# Side-chain replacements in a nanobody against an ATP-dependent protease La domain protein

The target is an ATP-dependent protease La domain protein from Solirubrobacterales.

Target sequence: MFLEDDEAEELVDEEAQSEAREAYAELVEQATDKELTPEELAELSAYGMAATVDFGLDAKQGLLDLRSENARLRLVTRLFRAATKRLDFIERAQARARSNGKVRFG

Starting nanobody, numbered sequentially along the chain: QVQLQESGGGLVQAGGSLRLSCAVSGSTVSIYDMDWYRQAPGKQRELVASLSPFGRTDYADSVKGRFTITRDNAKNTVYLQMNSLKPEDTAVYYCHASRIRVSGSVGVYEYWGQGTQVTVSS

Computed backbone of the complex, before any changes:
Amino acid sequence: MFLEDDEAEELVDEEAQSEAREAYAELVEQATDKELTPEELAELSAYGMAATVDFGLDAKQGLLDLRSENARLRLVTRLFRAATKRLDFIERAQARARSNGKVRFG
Amino acid sequence: QVQLQESGGGLVQAGGSLRLSCAVSGSTVSIYDMDWYRQAPGKQRELVASLSPFGRTDYADSVKGRFTITRDNAKNTVYLQMNSLKPEDTAVYYCHASRIRVSGSVGVYEYWGQGTQVTVSS
């Protein structure tokens, strides 16, 4: 009998958690020049990280539709990594033109 | 529309204390990196204190131990408690909020208040 268990039975996938936190920390550093400490990262859930970043409505709804923390961690990891790649491309283009600025506007 | 409004500035004697407030409207204060900057006449604007969404604070060396940044989520307000004030602290103080955007082009939203004057007399 494989009935659903209560939410309390979900075990966090440590690899997914570590990957999400690393991807988030990299995005924050790339976007803002601020470094998150290991102590700060140790307390972050997928929702906690996502709250500080504007993903737009579709991605936000996709995150809210997931009932598993591990699934949320994997989703935010993909979102953070994609964002970091876009920032890295912009910074490489600016470095080739001798621009030292980070992207800082909306 | 996100808006920041500073208050609490004024004239104070050296050694005194003052508390600045930054009321946030149009969004929830706790999802932003919240900072205080200051600009004295003829000088560049400088970072004074910062507060991350997760509670980490950082301070300029010139104010460490004298200034404290805090957040009251119920009032949607950030504070700067300034103790042991010195004439060198005289400046316009600005509240600043920022948040990462990954929808569309990746960047940072930034919002500034209008500033509040702090004058410390010797």
């Amino acid at each position: 009998m494989f009935l659903e268990d209560d939410e309390a039975e979900e075990l966090v996938d440590e690899e997914a958690q570590s990957e999400a936190r690393e991807a988030y920390a990299e995005l924050v550093e790339q976007a803002t020049d601020k470094e998150l400490t290991p102590e700060e990262l140790a307390e972050l859930s997928a929702y906690g990280m996502a709250a500080t970043v504007d993903f737009g409505l579709d991605a936000k709804q996709g995150l809210l539709d997931l009932r598993s923390e591990n699934a949320r961690l994997r989703l935010v990891t993909r979102l953070f990594r994609a964002a970091t790649k876009r920032l890295d491309f912009i910074e490489r283009a600016q470095a080739r033109a001798r621009s030292n600025g980070k992207v800082r506007f909306g | 529309q996100v808006q920041l409004q500073e208050s609490g500035g004024g004239l104070v004697q050296a050694g005194g204390s003052l508390r600045l407030s930054c009321a946030v409207s149009g969004s929830t204060v706790s999802i932003y990196d919240m900072d205080w900057y200051r600009q004295a006449p003829g000088k560049q604007r400088e970072l004074v204190a910062s507060l991350s969404p997760f509670g980490r604070t950082d301070y300029a060396d010139s104010v460490k131990g004298r200034f404290t940044i805090t957040r009251d989520n119920a009032k949607n307000t950030v504070y700067l408690q300034m103790n042991s004030l010195k004439p060198e602290d005289t400046a316009v103080y600005y509240c600043h909020a920022s948040r990462i955007r990954v929808s569309g082009s990746v960047g940072v939203y930034e919002y500034w208040g209008q500033g509040t004057q702090v004058t410390v007399s010797s």

All structures and binding outcomes here are computer predictions, judged from the modelled interface rather than measured.

## Candidate 1

The first replacement, valine 106 to tryptophan, alters a residue in the binder's CDR3 loop that rests against Arg86 and Leu87 of a target helix. The modelled interface deteriorates sharply, and no reliable binding pose emerges. The indole ring is probably too large for the space that valine fills. Only candidates that improve are carried forward, so the starting design remains the running best.

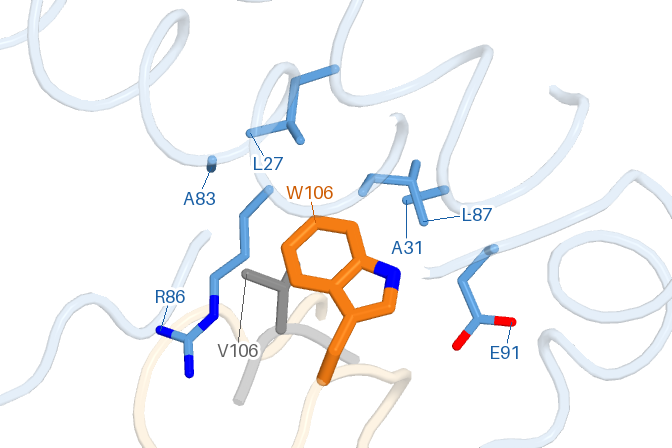
Valine 106 to tryptophan near target Ala83, Arg86 and Leu87, with the old side chain gray, the new one orange and the target's residues blue. The close-ups each come from a single predicted structure, whose polar contacts are dashed; the text goes by what most predictions agree on, which may be fewer bonds.

## Candidate 2

Next in CDR3 comes glycine 107 to serine, at a position that only grazes the target's Val103. The modelled interface deteriorates. Serine makes no lasting contact, and the pose shifts: binder Val102 loses its packing on target Val53 and its hydrogen bond to Arg86, while binder Ser103 loses its backbone bond to Asp54. Glycine may permit a loop conformation that serine disfavors.

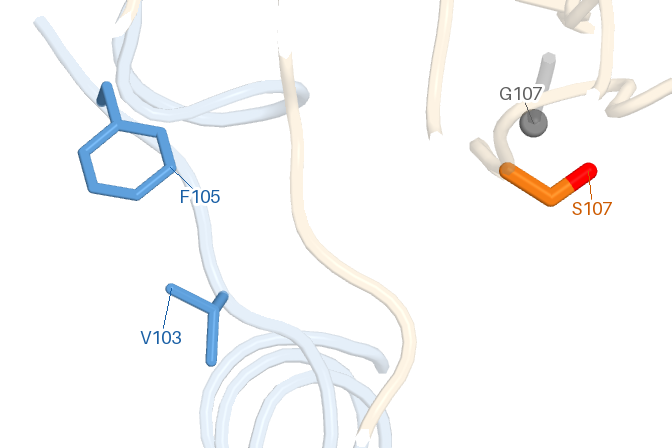
Glycine 107 to serine, with target Val103 and Phe105.

## Candidate 3

The binder's Ser103 forms a backbone-to-backbone hydrogen bond with target Asp54 and leans on Phe55. With the replacement of serine 103 to aspartate, the modelled interface is essentially unchanged. Aspartate keeps both interactions and also touches target Gly56, but brings a negative charge close to Asp54. The extra contact and the repulsion may cancel, or both may matter little. Serine is retained.

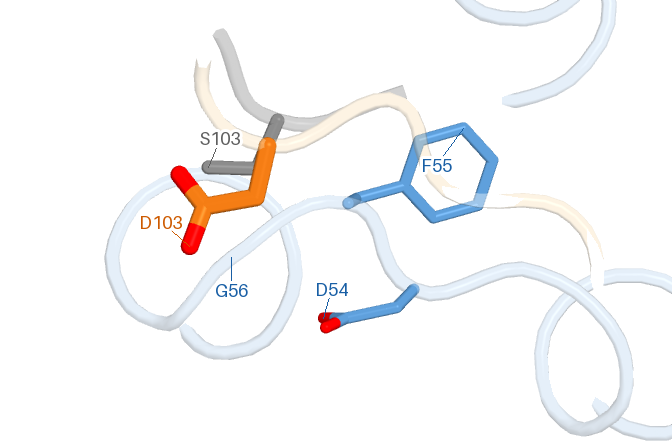
Serine 103 to aspartate, beside target Asp54, Phe55 and Gly56.

## Candidate 4

This candidate combines phenylalanine 54 to tyrosine in CDR2 with glycine 104 to methionine in CDR3. The phenylalanine lies against target Tyr24, Leu44 and Thr52, and the glycine backbone hydrogen-bonds to Arg86. A severe deterioration of the modelled interface follows, leaving no dependable pose. The added hydroxyl could be awkward in a largely nonpolar site, or methionine could disturb the loop; the pair does not separate these possibilities.

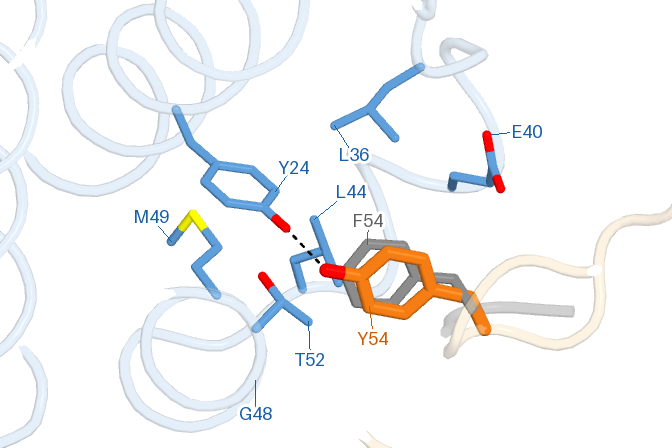
Phenylalanine 54 to tyrosine, among target Tyr24, Glu40, Leu44 and Thr52.

## Candidate 5

The replacement of arginine 101 to histidine concerns a CDR3 residue that only brushes target Asp54 and Phe105. The modelled interface improves, and this candidate becomes the running best. Histidine has only a faint contact with Asp54, and binder Ser103 stops packing on Phe55, so the contacts do not explain the gain. A shorter, mostly uncharged side chain may simply suit the loop better.

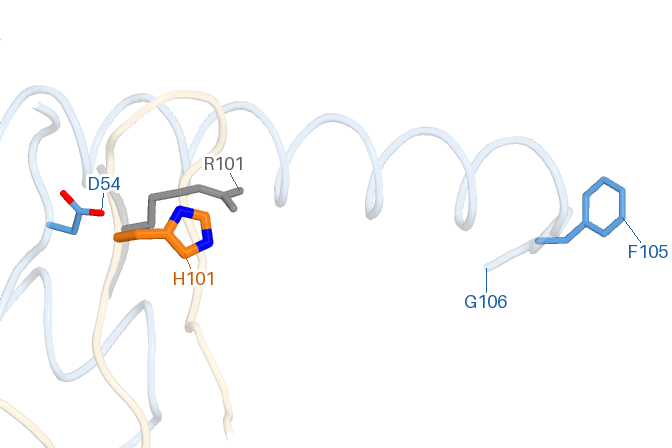
Arginine 101 to histidine, near target Asp54 and Phe105.

## Candidate 6

In CDR2 of the new running best, Ser52 hydrogen-bonds to the target's Glu40. After the replacement of serine 52 to glutamate, the modelled interface deteriorates greatly and the binder has no convincing placement. A small hydrogen-bond donor has given way to a longer, negative side chain, which probably repels Glu40 and may also crowd it.

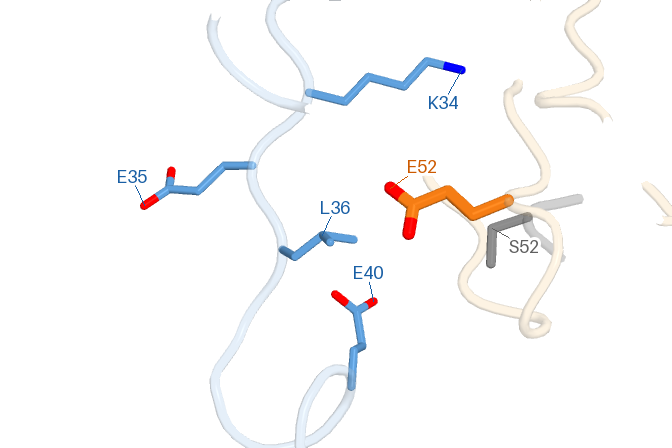
Serine 52 to glutamate, with target Lys34, Glu35 and Glu40.

## Candidate 7

CDR3 receives both arginine 99 to histidine and valine 102 to aspartate. The arginine hydrogen-bonds to the backbone of target Ala51 and Val53 and lies along Thr52 and Asp54. The valine packs against target Val53, Phe55 and Ala83, while its backbone bonds to Asp54 and Arg86. Together the replacements cause the modelled interface to deteriorate.

His99 bonds to the backbone of Thr52 and Val53, and Asp102 gains a salt bridge with Arg86 but leaves Val53. Although binder Phe54 now reaches Glu40, binder Gly104 and Val106 lose hold of Arg86, and Ser103 loses its bond to Asp54. The salt bridge may not repay the cost of a charge in a nonpolar site, though either replacement could be responsible.

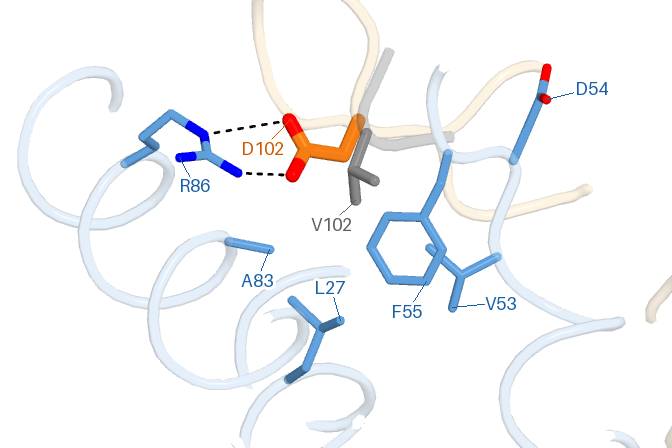
Valine 102 to aspartate, with target Val53, Phe55, Ala83 and Arg86.

## Candidate 8

Valine 102 to phenylalanine changes, on its own, the binder residue seated among target Val53, Phe55 and Ala83. Here the modelled interface deteriorates drastically, and no pose can be trusted. Since phenylalanine is also hydrophobic, size or shape is the likely difficulty: the ring may push the adjoining backbone away from target Asp54 and Arg86.

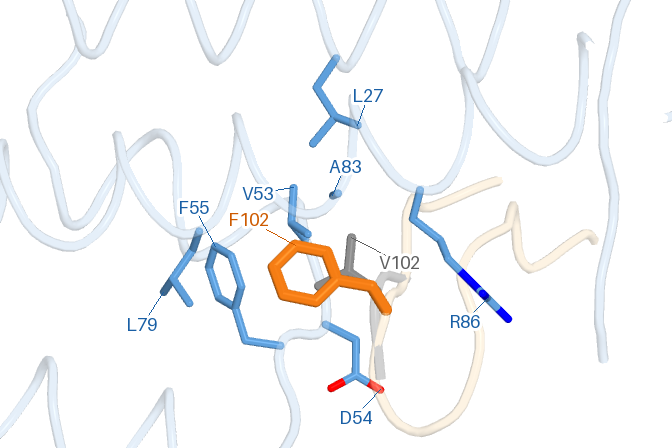
Valine 102 to phenylalanine, among target Val53, Phe55, Ala83 and Arg86.

## Candidate 9

Serine 103 to alanine removes the hydroxyl from a binder residue that, in the running best, holds target Asp54 through its backbone. The modelled interface stays about level, and the replacement is not kept. Alanine makes the same backbone bond. Together with the aspartate result, this suggests that the serine side chain contributes little.

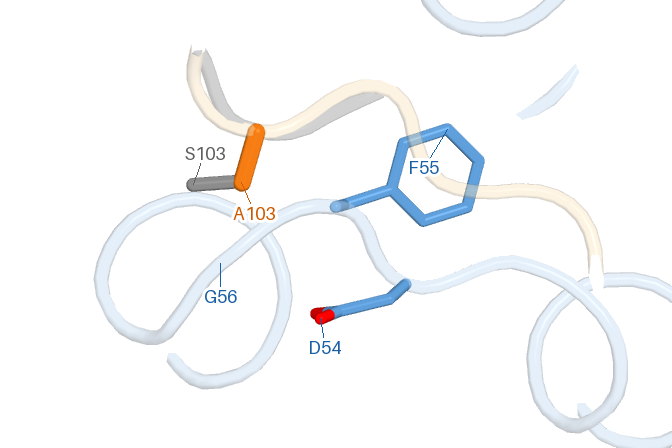
Serine 103 to alanine, beside target Asp54, Phe55 and Gly56.

## Candidate 10

Serine 105 to aspartate is paired with tyrosine 109 to threonine, both in CDR3. The serine scarcely meets target Arg86, whereas the tyrosine packs against Asp54 and hydrogen-bonds to it. The result is an improvement in the modelled interface, and both replacements join His101 in the running best.

Asp105 only skims target Ile90, and Thr109 has no persistent contact. Elsewhere, binder Phe54 gains packing on Glu40 and Ser103 loses its backbone bond to Asp54. The tyrosine's contacts appear dispensable, but the new ones do not clearly explain the gain, and neither replacement can be credited alone.

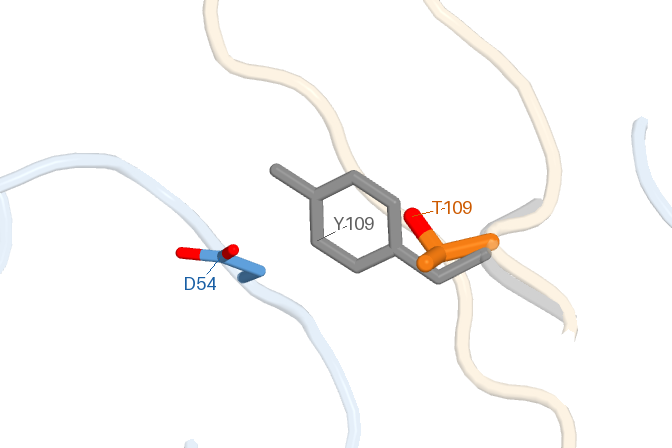
Tyrosine 109 to threonine, with target Asp54.

## Candidate 11

The binder's Phe54 now sits against target Tyr24, Glu40, Leu44 and Thr52. On the replacement of phenylalanine 54 to glycine, the modelled interface deteriorates steeply, with no credible pose remaining. Removing the ring presumably leaves this patch uncovered and deprives CDR2 of an anchor, and the more flexible backbone may add to the cost.

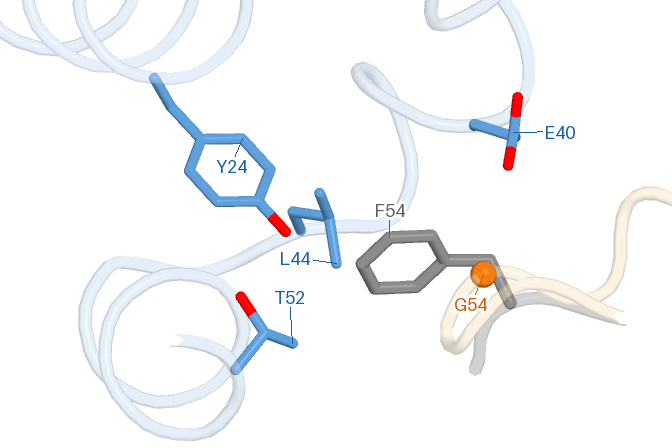
Phenylalanine 54 to glycine, with target Tyr24, Glu40, Leu44 and Thr52.

## Candidate 12

At the same site, phenylalanine 54 to leucine exchanges the ring for a branched hydrophobic side chain. The modelled interface deteriorates by a wide margin. Leucine touches target Leu36, Glu40 and Leu44 but no longer reaches Tyr24 or Thr52. Hydrophobicity alone seems insufficient, and the length and flat face of phenylalanine are probably what allow it to span the patch.

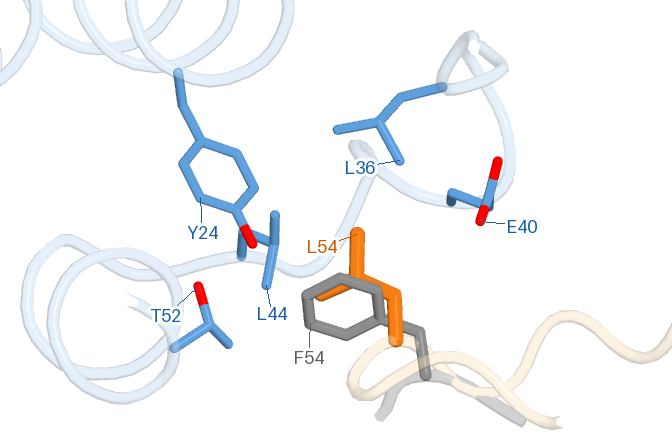
Phenylalanine 54 to leucine, among target Tyr24, Leu36, Glu40, Leu44 and Thr52.

## Candidate 13

Valine 102 to arginine accompanies valine 106 to glutamine. In the running best, the first valine packs on target Val53, Phe55 and Ala83, and the second on Ala83, Arg86 and Leu87. The deterioration of the modelled interface is large, and no well-defined pose is found. Both new side chains are longer and more polar than these sites seem to accept, and arginine could also repel target Arg86. Their separate effects are unknown.

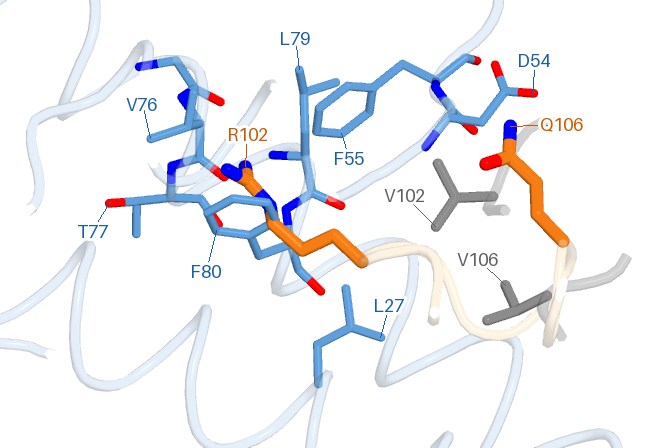
Valine 102 to arginine and valine 106 to glutamine, laid onto the earlier design's pose, with target Leu27, Asp54, Phe55 and Leu79.

## Candidate 14

The replacements are arginine 99 to leucine and isoleucine 100 to leucine. The arginine bonds to the backbone of target Ala51 and Val53. The isoleucine fits against target Leu27, Val28, Ala31, Thr32 and Val53, with its own backbone bonded to Asp54. The modelled interface deteriorates.

Leu99 retains only packing on Thr52, as its side chain cannot donate hydrogen bonds. Leu100 keeps the backbone bond but loses Ala31 and Thr32, and binder Ser52 releases Glu40. Lost polar bonds and a poorer fit to the helix may both contribute.

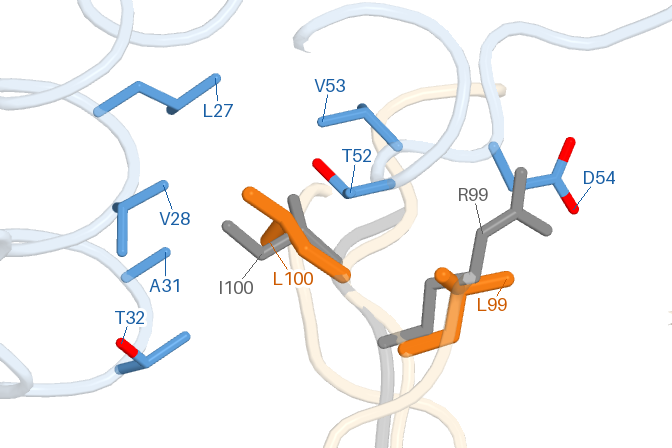
Isoleucine 100 to leucine and arginine 99 to leucine, with target Leu27, Ala31, Thr32, Thr52 and Val53.

## Candidate 15

Aspartate 33 to leucine, in CDR1, is combined with serine 103 to proline. The aspartate forms a salt bridge with target Lys34, while the serine now lies only loosely against target Asp54, Phe55 and Gly56. For this pair the modelled interface deteriorates heavily.

Leu33 hardly contacts Lys34. Pro103 packs on Phe55 and binder Asp105 on Ile90, but binder Val102 loses Val53. The missing salt bridge is one plausible cause; another is that proline constrains the backbone at a position that tolerated alanine and aspartate.

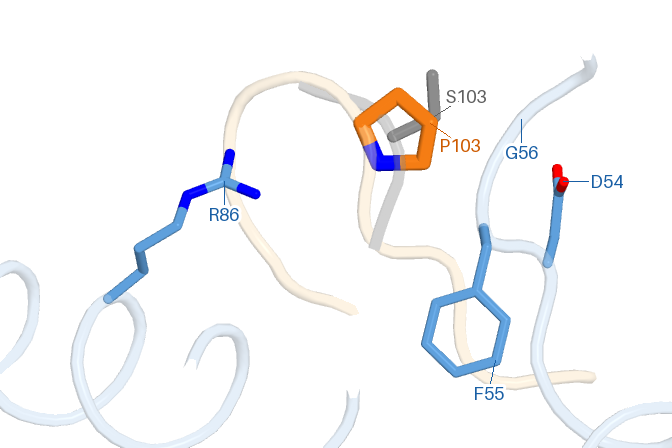
Serine 103 to proline, near target Asp54, Phe55, Gly56 and Arg86.

## Candidate 16

Aspartate 33 to serine and valine 106 to serine alter the binder's partner for target Lys34 and its contact with Ala83, Arg86 and Leu87. The modelled interface suffers a major deterioration. Ser33 offers Lys34 a hydrogen bond in place of the salt bridge, and Ser106 still touches Arg86 and Leu87 but not Ala83. Serine probably substitutes poorly for charge at one site, for nonpolar bulk at the other, or for both.

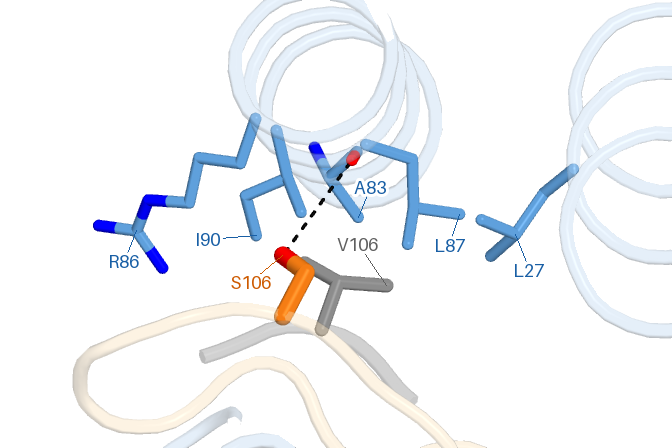
Valine 106 to serine, with target Ala83, Arg86 and Leu87.

## Candidate 17

Glycine 104 to tyrosine places a ring on the CDR3 residue whose backbone hydrogen-bonds to target Arg86. There is no appreciable change in the modelled interface, and the running best keeps its glycine. The bond survives and the ring adds no contact, so it probably points away from the target. This tolerance casts more suspicion on Tyr54 in candidate 4, although methionine 104 was never tested alone.

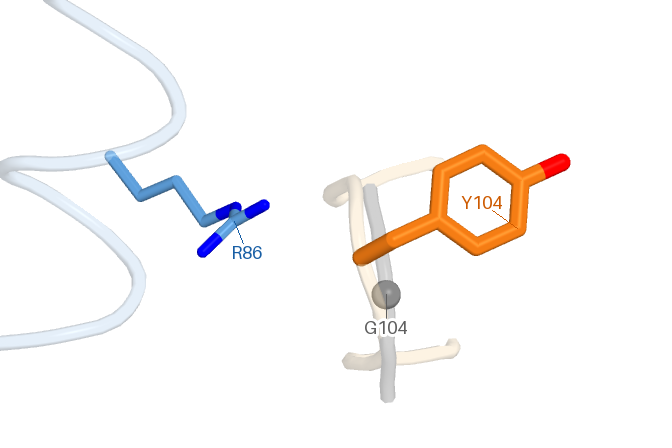
Glycine 104 to tyrosine, beside target Arg86.

## Candidate 18

Isoleucine 31 to phenylalanine, in CDR1, comes with phenylalanine 54 to arginine. The isoleucine rests on target Ala51, and the original ring covers Tyr24, Glu40, Leu44 and Thr52. The modelled interface deteriorates substantially. Phe31 still meets Ala51, but Arg54 keeps only Leu44 and forms no salt bridge with Glu40. Binder Arg99 also loses its bond to Val53. Given the glycine and leucine results, loss of the ring at 54 is the likelier cause, though Phe31 may contribute.

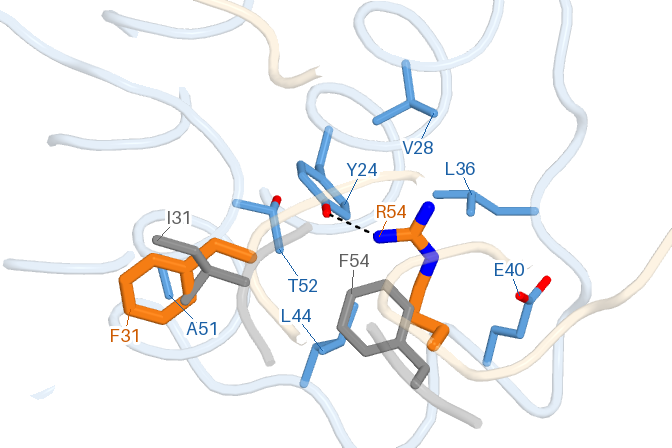
Phenylalanine 54 to arginine and isoleucine 31 to phenylalanine, with target Tyr24, Glu40, Leu44, Ala51 and Thr52.

## Candidate 19

Aspartate 33 to glutamine is made alongside isoleucine 100 to leucine, changing the binder residues that pair with target Lys34 and pack against the helix from Leu27 to Thr32. The modelled interface deteriorates. Neutral Gln33 barely reaches Lys34, and Leu100 keeps Leu27, Val53 and the Asp54 bond while losing Val28, Ala31 and Thr32. As in candidate 14, binder Ser52 lets go of Glu40. The recurring losses suggest that leucine's branching fits less well, but the broken salt bridge may matter too.

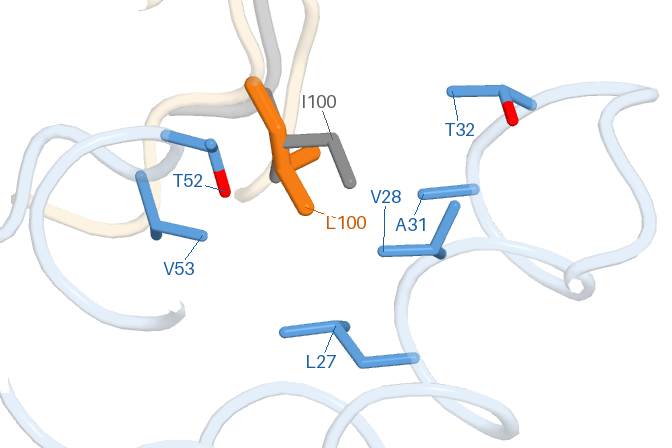
Isoleucine 100 to leucine, with target Leu27, Val28, Ala31, Thr32 and Val53.

## The final design and what the target favors

The best design overall is candidate 10, which carries arginine 101 to histidine, serine 105 to aspartate and tyrosine 109 to threonine. Its modelled interface is greatly improved over the start, though predicted with only moderate confidence.

Final sequence: QVQLQESGGGLVQAGGSLRLSCAVSGSTVSIYDMDWYRQAPGKQRELVASLSPFGRTDYADSVKGRFTITRDNAKNTVYLQMNSLKPEDTAVYYCHASRIHVSGDVGVTEYWGQGTQVTVSS

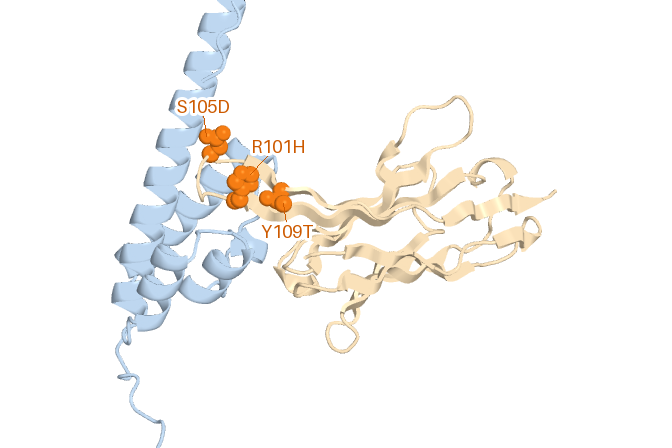
The final complex, with the target pale blue, the binder pale orange and the side chains that differ from the start as orange spheres.

The predictions favor a CDR3 that bonds through its backbone to target Asp54 and Arg86 and presents compact, β-branched hydrophobic side chains. Binder Ile100 covers the helix from Leu27 to Thr32, Val102 sits among Val53, Phe55 and Ala83, and Val106 meets Ala83, Arg86 and Leu87. In CDR2, phenylalanine at 54 is preferred over every alternative tried for the patch around target Tyr24, Leu44 and Thr52.

Around this core, the predictions favor a small hydrogen-bond donor at binder position 52 for target Glu40, and glycine at 107. They also support aspartate at 33 for target Lys34 and arginine at 99 for the target backbone, although the evidence for these residues, as for Ile100, comes only from paired replacements.

The changes to avoid are large aromatic rings at binder positions 102 and 106, probably polar side chains there as well, and glutamate facing Glu40. Positions 103 and 104 tolerate some variation without gain. The predicted improvements come from the margins, at position 101 and the pair 105 and 109, with the core side chains left intact.